User: The target is the enoyl-[acyl-carrier-protein] reductase FabL: MTTHTLEGKNVLIAGGGKNLGGLVARQVAEAGANVAIHYNSESSRPDAEETLAAVEAAGVKGVLLTGDLTQPANVEKLFADAASALGPIDIAFNTVGKVLRKPIVETTEEEFDEMFAVNAKAAYFFIKEAGKNLADNGKIVTMATSLLAAFTDGYSTYAGGKAPVEHFTRAAAKEYAERGISVVTLAPGPMDTPFLYGQETPERVEFLKSQAMGDQLTKIEDIAPIVRFLTTDGWWITGQTIFPNGGFSTR

The starting nanobody is: QVQLQESGGGLVQAGGSLRLSCAASAAIYRNYVMGWYRQAPGKERAAAAAAGSDGNTYAADSVKGRFTISRDNAKNTVYLQMNSLKPEDTAVYYCAADSFDYSDVSYWGQGTQVTVSS

Predicted starting complex, target first:
Amino acid sequence: MTTHTLEGKNVLIAGGGKNLGGLVARQVAEAGANVAIHYNSESSRPDAEETLAAVEAAGVKGVLLTGDLTQPANVEKLFADAASALGPIDIAFNTVGKVLRKPIVETTEEEFDEMFAVNAKAAYFFIKEAGKNLADNGKIVTMATSLLAAFTDGYSTYAGGKAPVEHFTRAAAKEYAERGISVVTLAPGPMDTPFLYGQETPERVEFLKSQAMGDQLTKIEDIAPIVRFLTTDGWWITGQTIFPNGGFSTR
Amino acid sequence: QVQLQESGGGLVQAGGSLRLSCAASAAIYRNYVMGWYRQAPGKERAAAAAAGSDGNTYAADSVKGRFTISRDNAKNTVYLQMNSLKPEDTAVYYCAADSFDYSDVSYWGQGTQVTVSS
């Protein structure tokens, strides 16, 4: 019988100050977990402080941590500081990412490097440090995109930068199996966010909606409960990439 | 590293107008959805308006019809024209460059105060 529950566990969330990471932080805290909330820079601190307040209001311990995770030394420090503040980390969740829509022929080397640093390199070293630092029988959750299994114009570096994460997950699940550490990637569809509606034409938005159940985009409220499930009853799901996208794509 | 810089906030009477400006580096301006968040006293920071590089725009229901966002590509600058201002529009307004997915906002400005008096 599995005993994977959140009560008393220590959860580290990279990009945990707002949006999906912030919602997961609040939900795991409501389930009794202590939360280390990472945010990238001081300009994000106000949102992280709101999330911290909600975590603490749930009656658990919270801590704010910061740093640019494209630098491996900062990823190492993140795990050390989280463990120092909360004790051994049981669950690590990485939401850090970046989207760029741009034709291949117009993409600069600098844009390519930045996309891979944020989406691939930061994820790799997050998984490395989680493997070094997580308690036995822990969980690592990372994020990719449904564009691994679907196509939309202009996302070559986004889909390309997220594609390695699926394979990092496969490797880490095997390497960490002896310690009972479960490793999974989530790849959501197009997100229902205010800035999506600034990015895409009304016609494109309706097309994206039409590809999913109920003519809807994916919401963070659709994803956060899945993260919670994967860290508890879903612990047996490891080495996999899961596409919670309302049927936007199939695999 | 200053990547987004707002200007144009201030005090204005109800019914009045203000225009906010946000100057961005060329790389950020061209490669992100640019827009504005606002944080009213005691509330969480929320999106107010956004404009993509292809000319599409978004405005939140609470400001639709009153706020207009525009871009000046020559100056890498985004403007928020705020008309028919109400006391409830009082907030700190933040320029943002956003990836429009599950992740955090990629770049924030420092914020500029807008106060609408009765």

How does it sit?

Expert: All structures and binding outcomes here are computer predictions, not measurements. Numbering runs sequentially along each chain, without an antibody scheme. The binder's CDR3 loop reaches target Leu20, Val99 and Met143, while CDR1 lies by target Lys98 and CDR2 follows target residues 194–201. Several binder side chains surround target Phe195.

User: Binder Phe100, in CDR3, touches target Val99, Tyr155, Phe195, Leu196 and Gln199. Would the F100I mutant be expected to bind less well?

Expert: No, it is predicted to bind better, and it becomes the working design. Isoleucine keeps those contacts except Tyr155, and binder Asn56 gains hydrogen bonds to the target backbone. The smaller hydrophobic side chain may let the loops settle better.

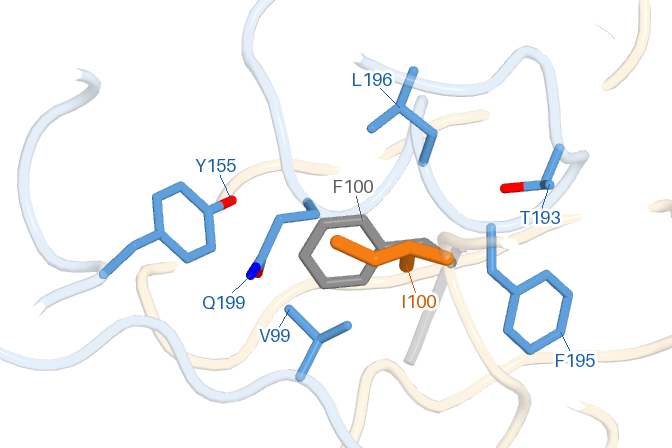
F100I (old side chain gray, new orange) among target Val99, Tyr155 and Phe195 (blue). These views use one predicted model apiece and draw its polar contacts as dashes; the text counts only contacts that most of the models share.

User: Binder Val33 rests against target Phe195, and binder Ser103 hydrogen-bonds to target Asn19 and Gly97. Does V33I+S103T reduce predicted affinity?

Expert: Yes, predicted affinity falls sharply, and no reliable pose emerges. Each edit adds a methyl group, so either might crowd a snug site.

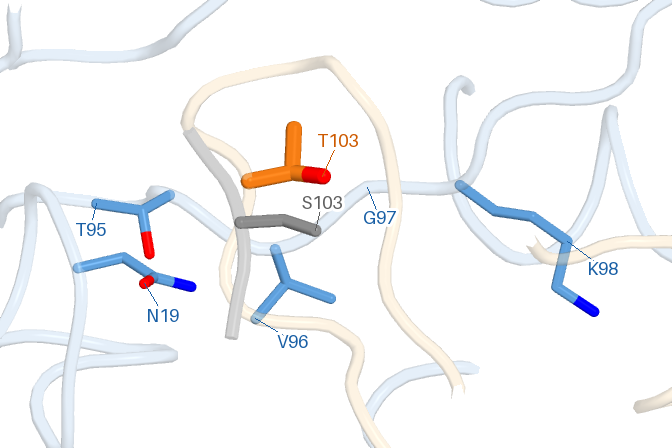
S103T beside target Asn19 and Gly97.

User: Binder Ser99, in CDR3, only grazes target Thr193 and Phe195. Does S99H improve modelled binding?

Expert: No, it makes predicted binding far worse, with no dependable placement. Serine's light contacts don't explain this, though there may be no room for a ring.

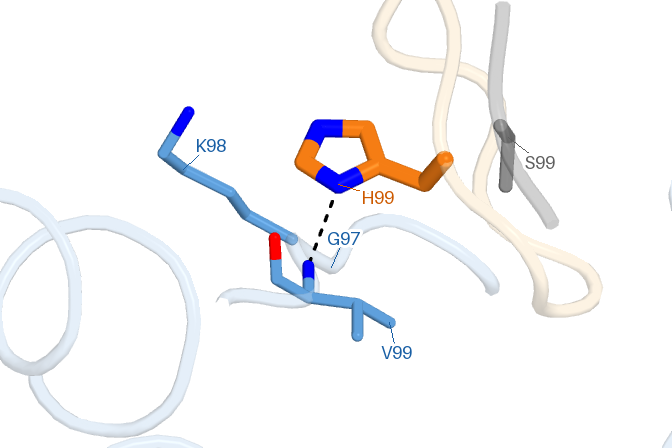
S99H beside target Gly97, Lys98 and Val99.

User: Binder Tyr58, in CDR2, leans on target Tyr197. Quick question: is Y58W predicted to make it bind better?

Expert: No, predicted binding stays about the same, so the edit isn't kept. Tryptophan also reaches target Pro194, but polar contacts lost in CDR3 may offset that.

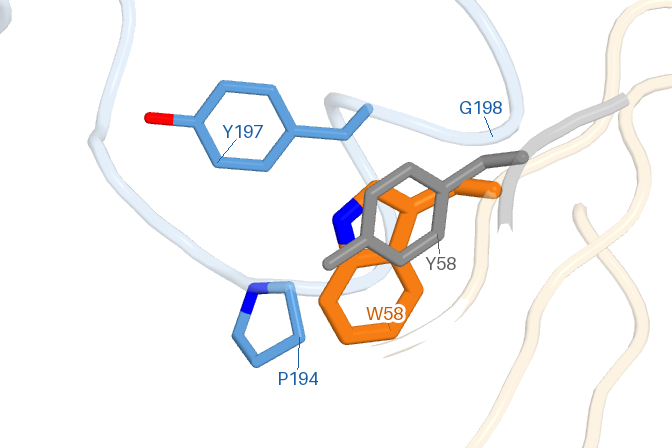
Y58W beside target Pro194 and Tyr197.

User: Binder Asp98 forms a salt bridge with target Lys18, and binder Ser103 bonds to target Gly97. Would D98G+S103N be expected to bind less well than the working design?

Expert: Yes, it is predicted to bind much less well, and the pose is uncertain. Glycine removes a charge and may loosen CDR3, while asparagine adds bulk. Either could be responsible.

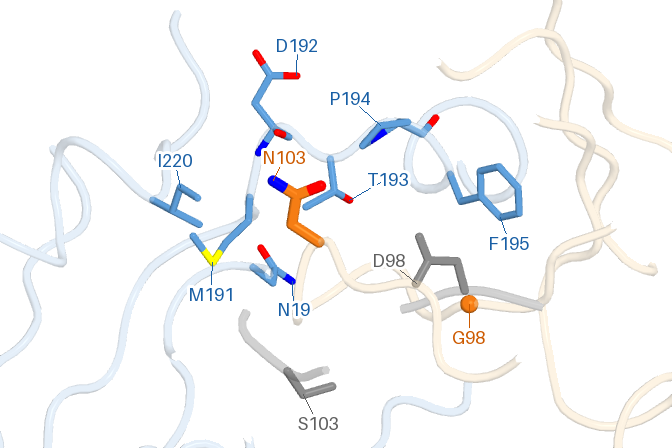
D98G+S103N laid onto the earlier pose, with target Asn19, Thr193 and Phe195.

User: Binder Asn31 touches target Leu100, and binder Tyr58 meets target Tyr197. Does N31G+Y58P reduce computed affinity?

Expert: Yes, the predicted drop is large, leaving no trustworthy pose. Both contacts may be lost, and proline could distort the backbone.

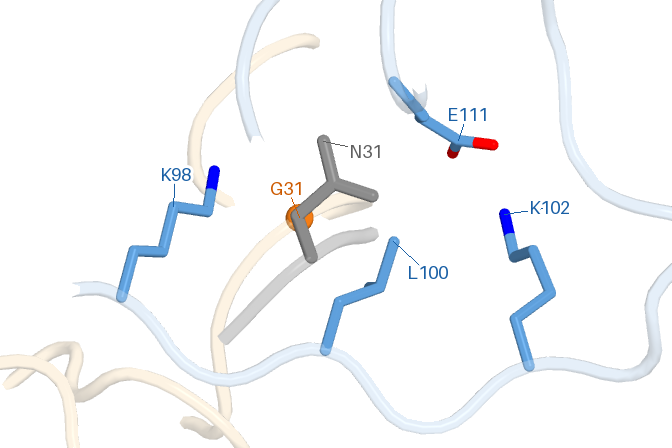
N31G laid onto the earlier pose, with target Lys98, Leu100 and Glu111.

User: Binder Asp101 touches target Val99 and hydrogen-bonds to target Asn19 and Tyr158. Does D101K improve modelled binding?

Expert: No, predicted binding is far worse, and the mutant can't be placed reliably. A long, positive side chain may not suit the space a short acid occupies.

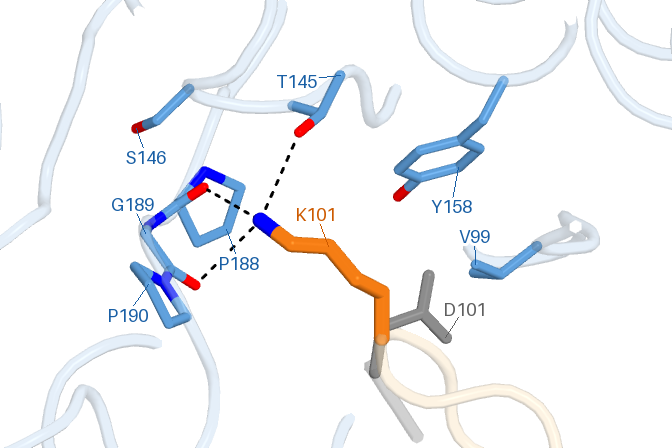
D101K beside target Val99 and Tyr158.

User: Binder Asn31 touches target Leu100, and binder Ile100 sits against target Val99 and Phe195. Is N31T+I100Y expected to make it bind better?

Expert: Yes, predicted binding goes up, and both edits enter the working design. Binder Thr31 hydrogen-bonds to target Lys98, and binder Tyr100 to target Tyr155. Either might help, but this mutant can't separate them.

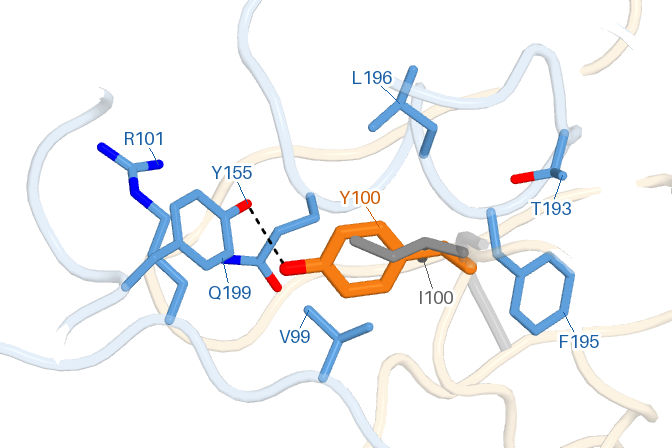
I100Y among target Val99, Tyr155 and Phe195.

User: Binder Tyr100 bonds to target Tyr155, while binder Tyr102 nestles against target Leu20, Met143 and Pro188, bonding to Ala144 and Lys162. Would Y100F+Y102G be expected to bind less well?

Expert: Yes, predicted binding is weaker. Phenylalanine loses the Tyr155 bond, and glycine keeps only a backbone bond to Leu20. The emptied pocket is a plausible cause, though neither edit is isolated.

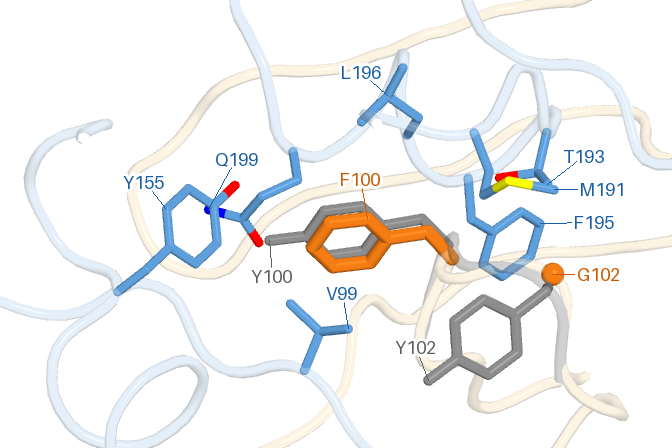
Y100F+Y102G with target Tyr155, Met191 and Phe195.

User: Binder Tyr32 lies against target Lys98, and binder Ser53 hydrogen-bonds to target Gln199. Does Y32W+S53G reduce computed affinity?

Expert: Yes, predicted affinity drops steeply, without a credible pose. The larger ring may fit poorly, or glycine may slacken CDR2.

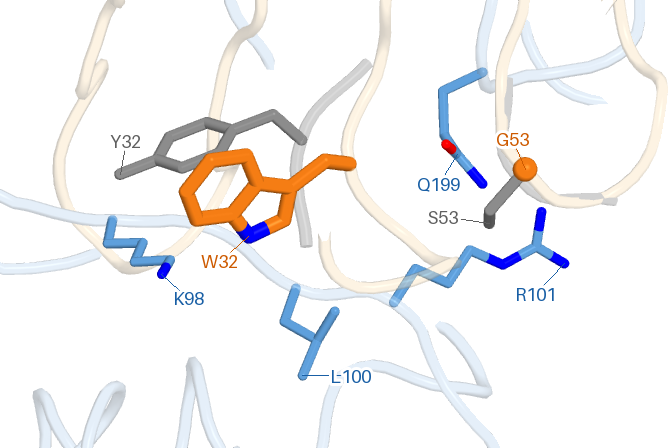
Y32W+S53G laid onto the earlier pose, with target Lys98 and Gln199.

User: Binder Gly52 shares a backbone hydrogen bond with target Gly198, and binder Asp101 touches target Val99. Does G52P+D101N improve predicted binding?

Expert: No, computed binding is much worse, and the placement is doubtful. Proline may disrupt the backbone pairing, or the lost negative charge may matter, as it might in D101K.

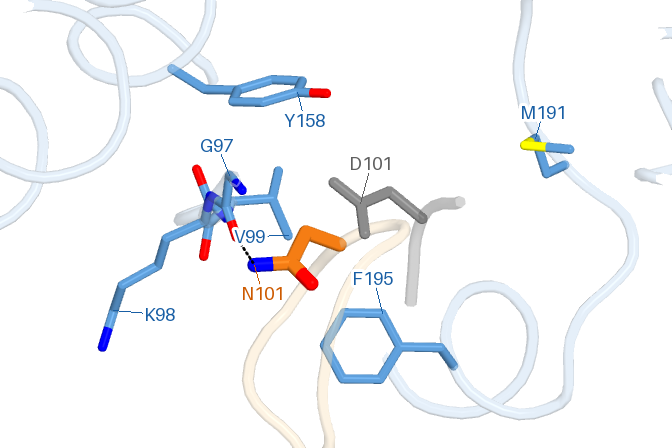
D101N beside target Val99 and Tyr158.

User: Binder Asp98 now just rests on target Phe195. Is D98W expected to make it bind better?

Expert: No, it is predicted to bind far worse, with no convincing pose. Despite the aromatic neighbor, tryptophan is probably too bulky here.

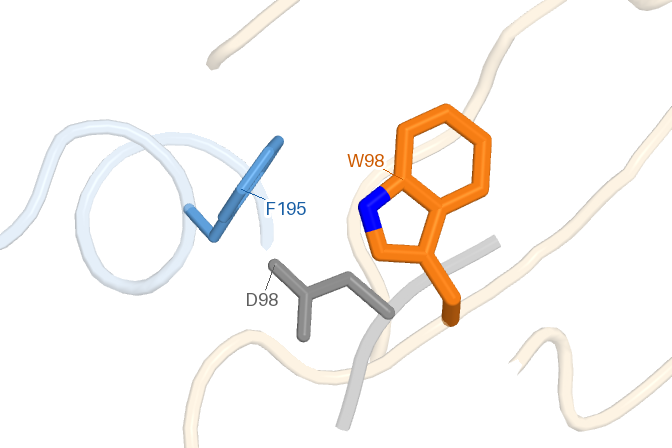
D98W beside target Phe195.

User: Binder Tyr32 contacts target Lys98, and binder Asp54 forms a salt bridge with target Arg101. Would Y32T+D54S be expected to bind less well?

Expert: Yes, predicted binding is far weaker. The pose is unresolved, but losing the ring, the charge pair or both could explain it.

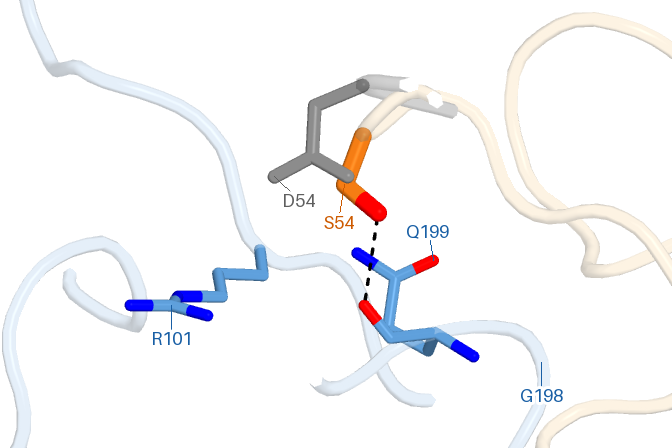
D54S beside target Arg101.

User: Does Y32R alone, replacing that ring against target Lys98, reduce computed affinity?

Expert: Yes, it greatly reduces predicted affinity. Arginine forms a salt bridge with target Glu114 but puts positive charge beside Lys98. Repulsion and lost packing probably outweigh the gain.

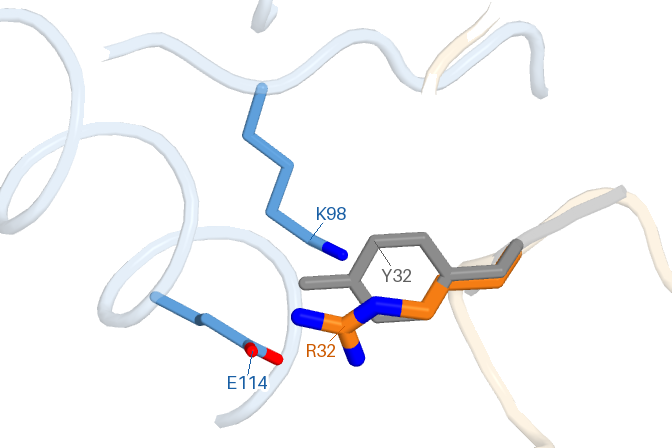
Y32R with target Lys98 and Glu114.

User: Binder Tyr58 touches target Tyr197, and binder Val105, in CDR3, bonds through its backbone to target Ser44. Does Y58W+V105Y improve modelled binding?

Expert: Yes, predicted binding improves, and both edits join the working design. Tryptophan stays on Tyr197, while binder Tyr105 reaches target Asn40, Val96, Lys98 and Val118. Since Y58W alone is neutral in an earlier design, the new tyrosine packing is the likelier cause.

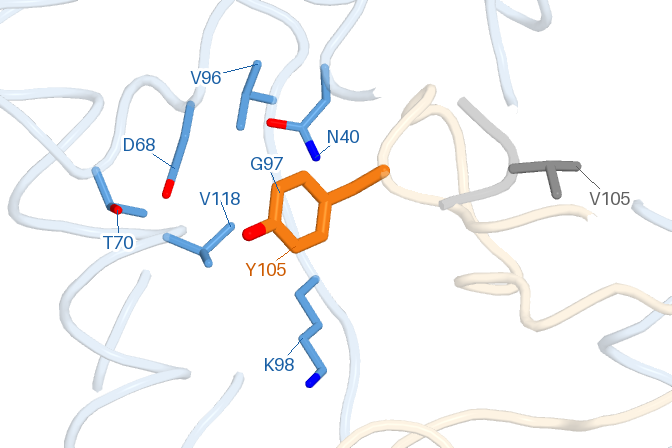
V105Y, the old binder laid onto the new pose, with target Asn40, Val96, Lys98 and Val118.

User: Binder Tyr100 still bonds to target Tyr155 and touches target Val99, Phe195, Leu196 and Gln199. Is Y100I expected to make it bind better?

Expert: Yes, predicted binding goes up, so isoleucine returns to the working design. It keeps the packing and trades the Tyr155 bond for a backbone bond to target Thr193. Fit seems to matter more than the hydroxyl, so N31T may account for the earlier paired gain.

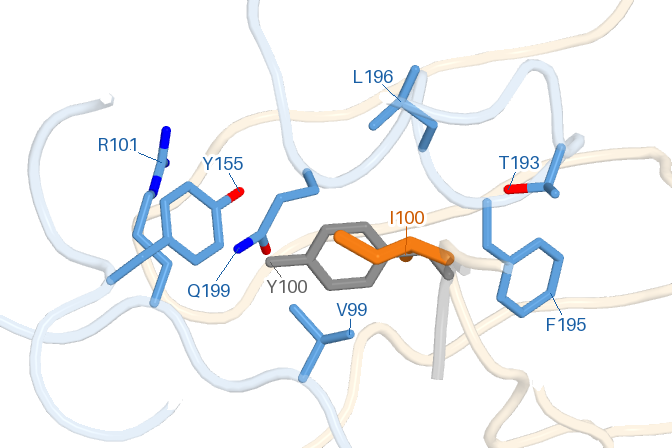
Y100I among target Tyr155, Thr193 and Phe195.

User: Binder Trp58 touches target Tyr197, and binder Asp98 again pairs with target Lys18. Would W58Y+D98E be expected to bind less well?

Expert: Yes, predicted binding is weaker. Both residues keep their partners, so their contacts don't explain it. The longer glutamate might shift CDR3, where binder Tyr105 loses contact with target Lys98.

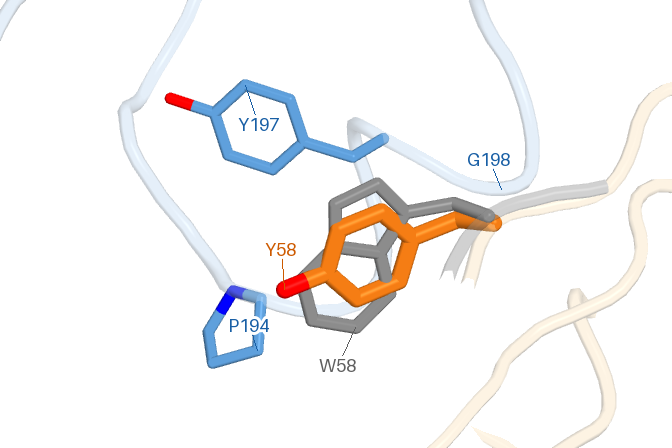
W58Y beside target Pro194 and Tyr197.

User: Which design is best overall?

Expert: The one carrying N31T+Y58W+F100I+V105Y, predicted to bind far better than the start, with a confidently modelled interface: QVQLQESGGGLVQAGGSLRLSCAASAAIYRTYVMGWYRQAPGKERAAAAAAGSDGNTWAADSVKGRFTISRDNAKNTVYLQMNSLKPEDTAVYYCAADSIDYSDYSYWGQGTQVTVSS

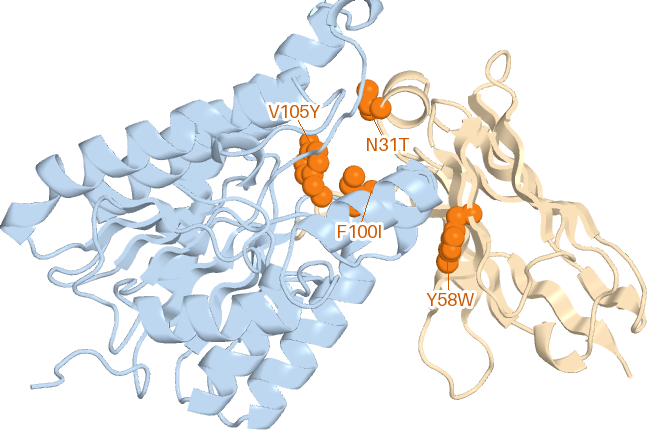
The final complex, target pale blue and binder pale orange, with side chains changed from the start as orange spheres.

User: What does this target want from a binder?

Expert: The predictions favor hydrophobic packing around target Phe195, including binder Val33 and a compact Ile100. They also favor tyrosines at binder positions 102, against target Leu20 and Met143, and 105, against target Asn40 and Val118. Either tyrosine or tryptophan at binder position 58 covers target Tyr197.

Around these, the favored design pairs binder Asp98 with target Lys18, binder Asp54 with target Arg101, and binder Asp101 with target Tyr158, while binder Thr31 and Tyr32 meet target Lys98.

The predictions disfavor large rings at binder positions 98 and 99 and positive charge at 32 and 101. Mutants introducing glycine or proline also fare poorly, though each carries a second edit that may share the blame.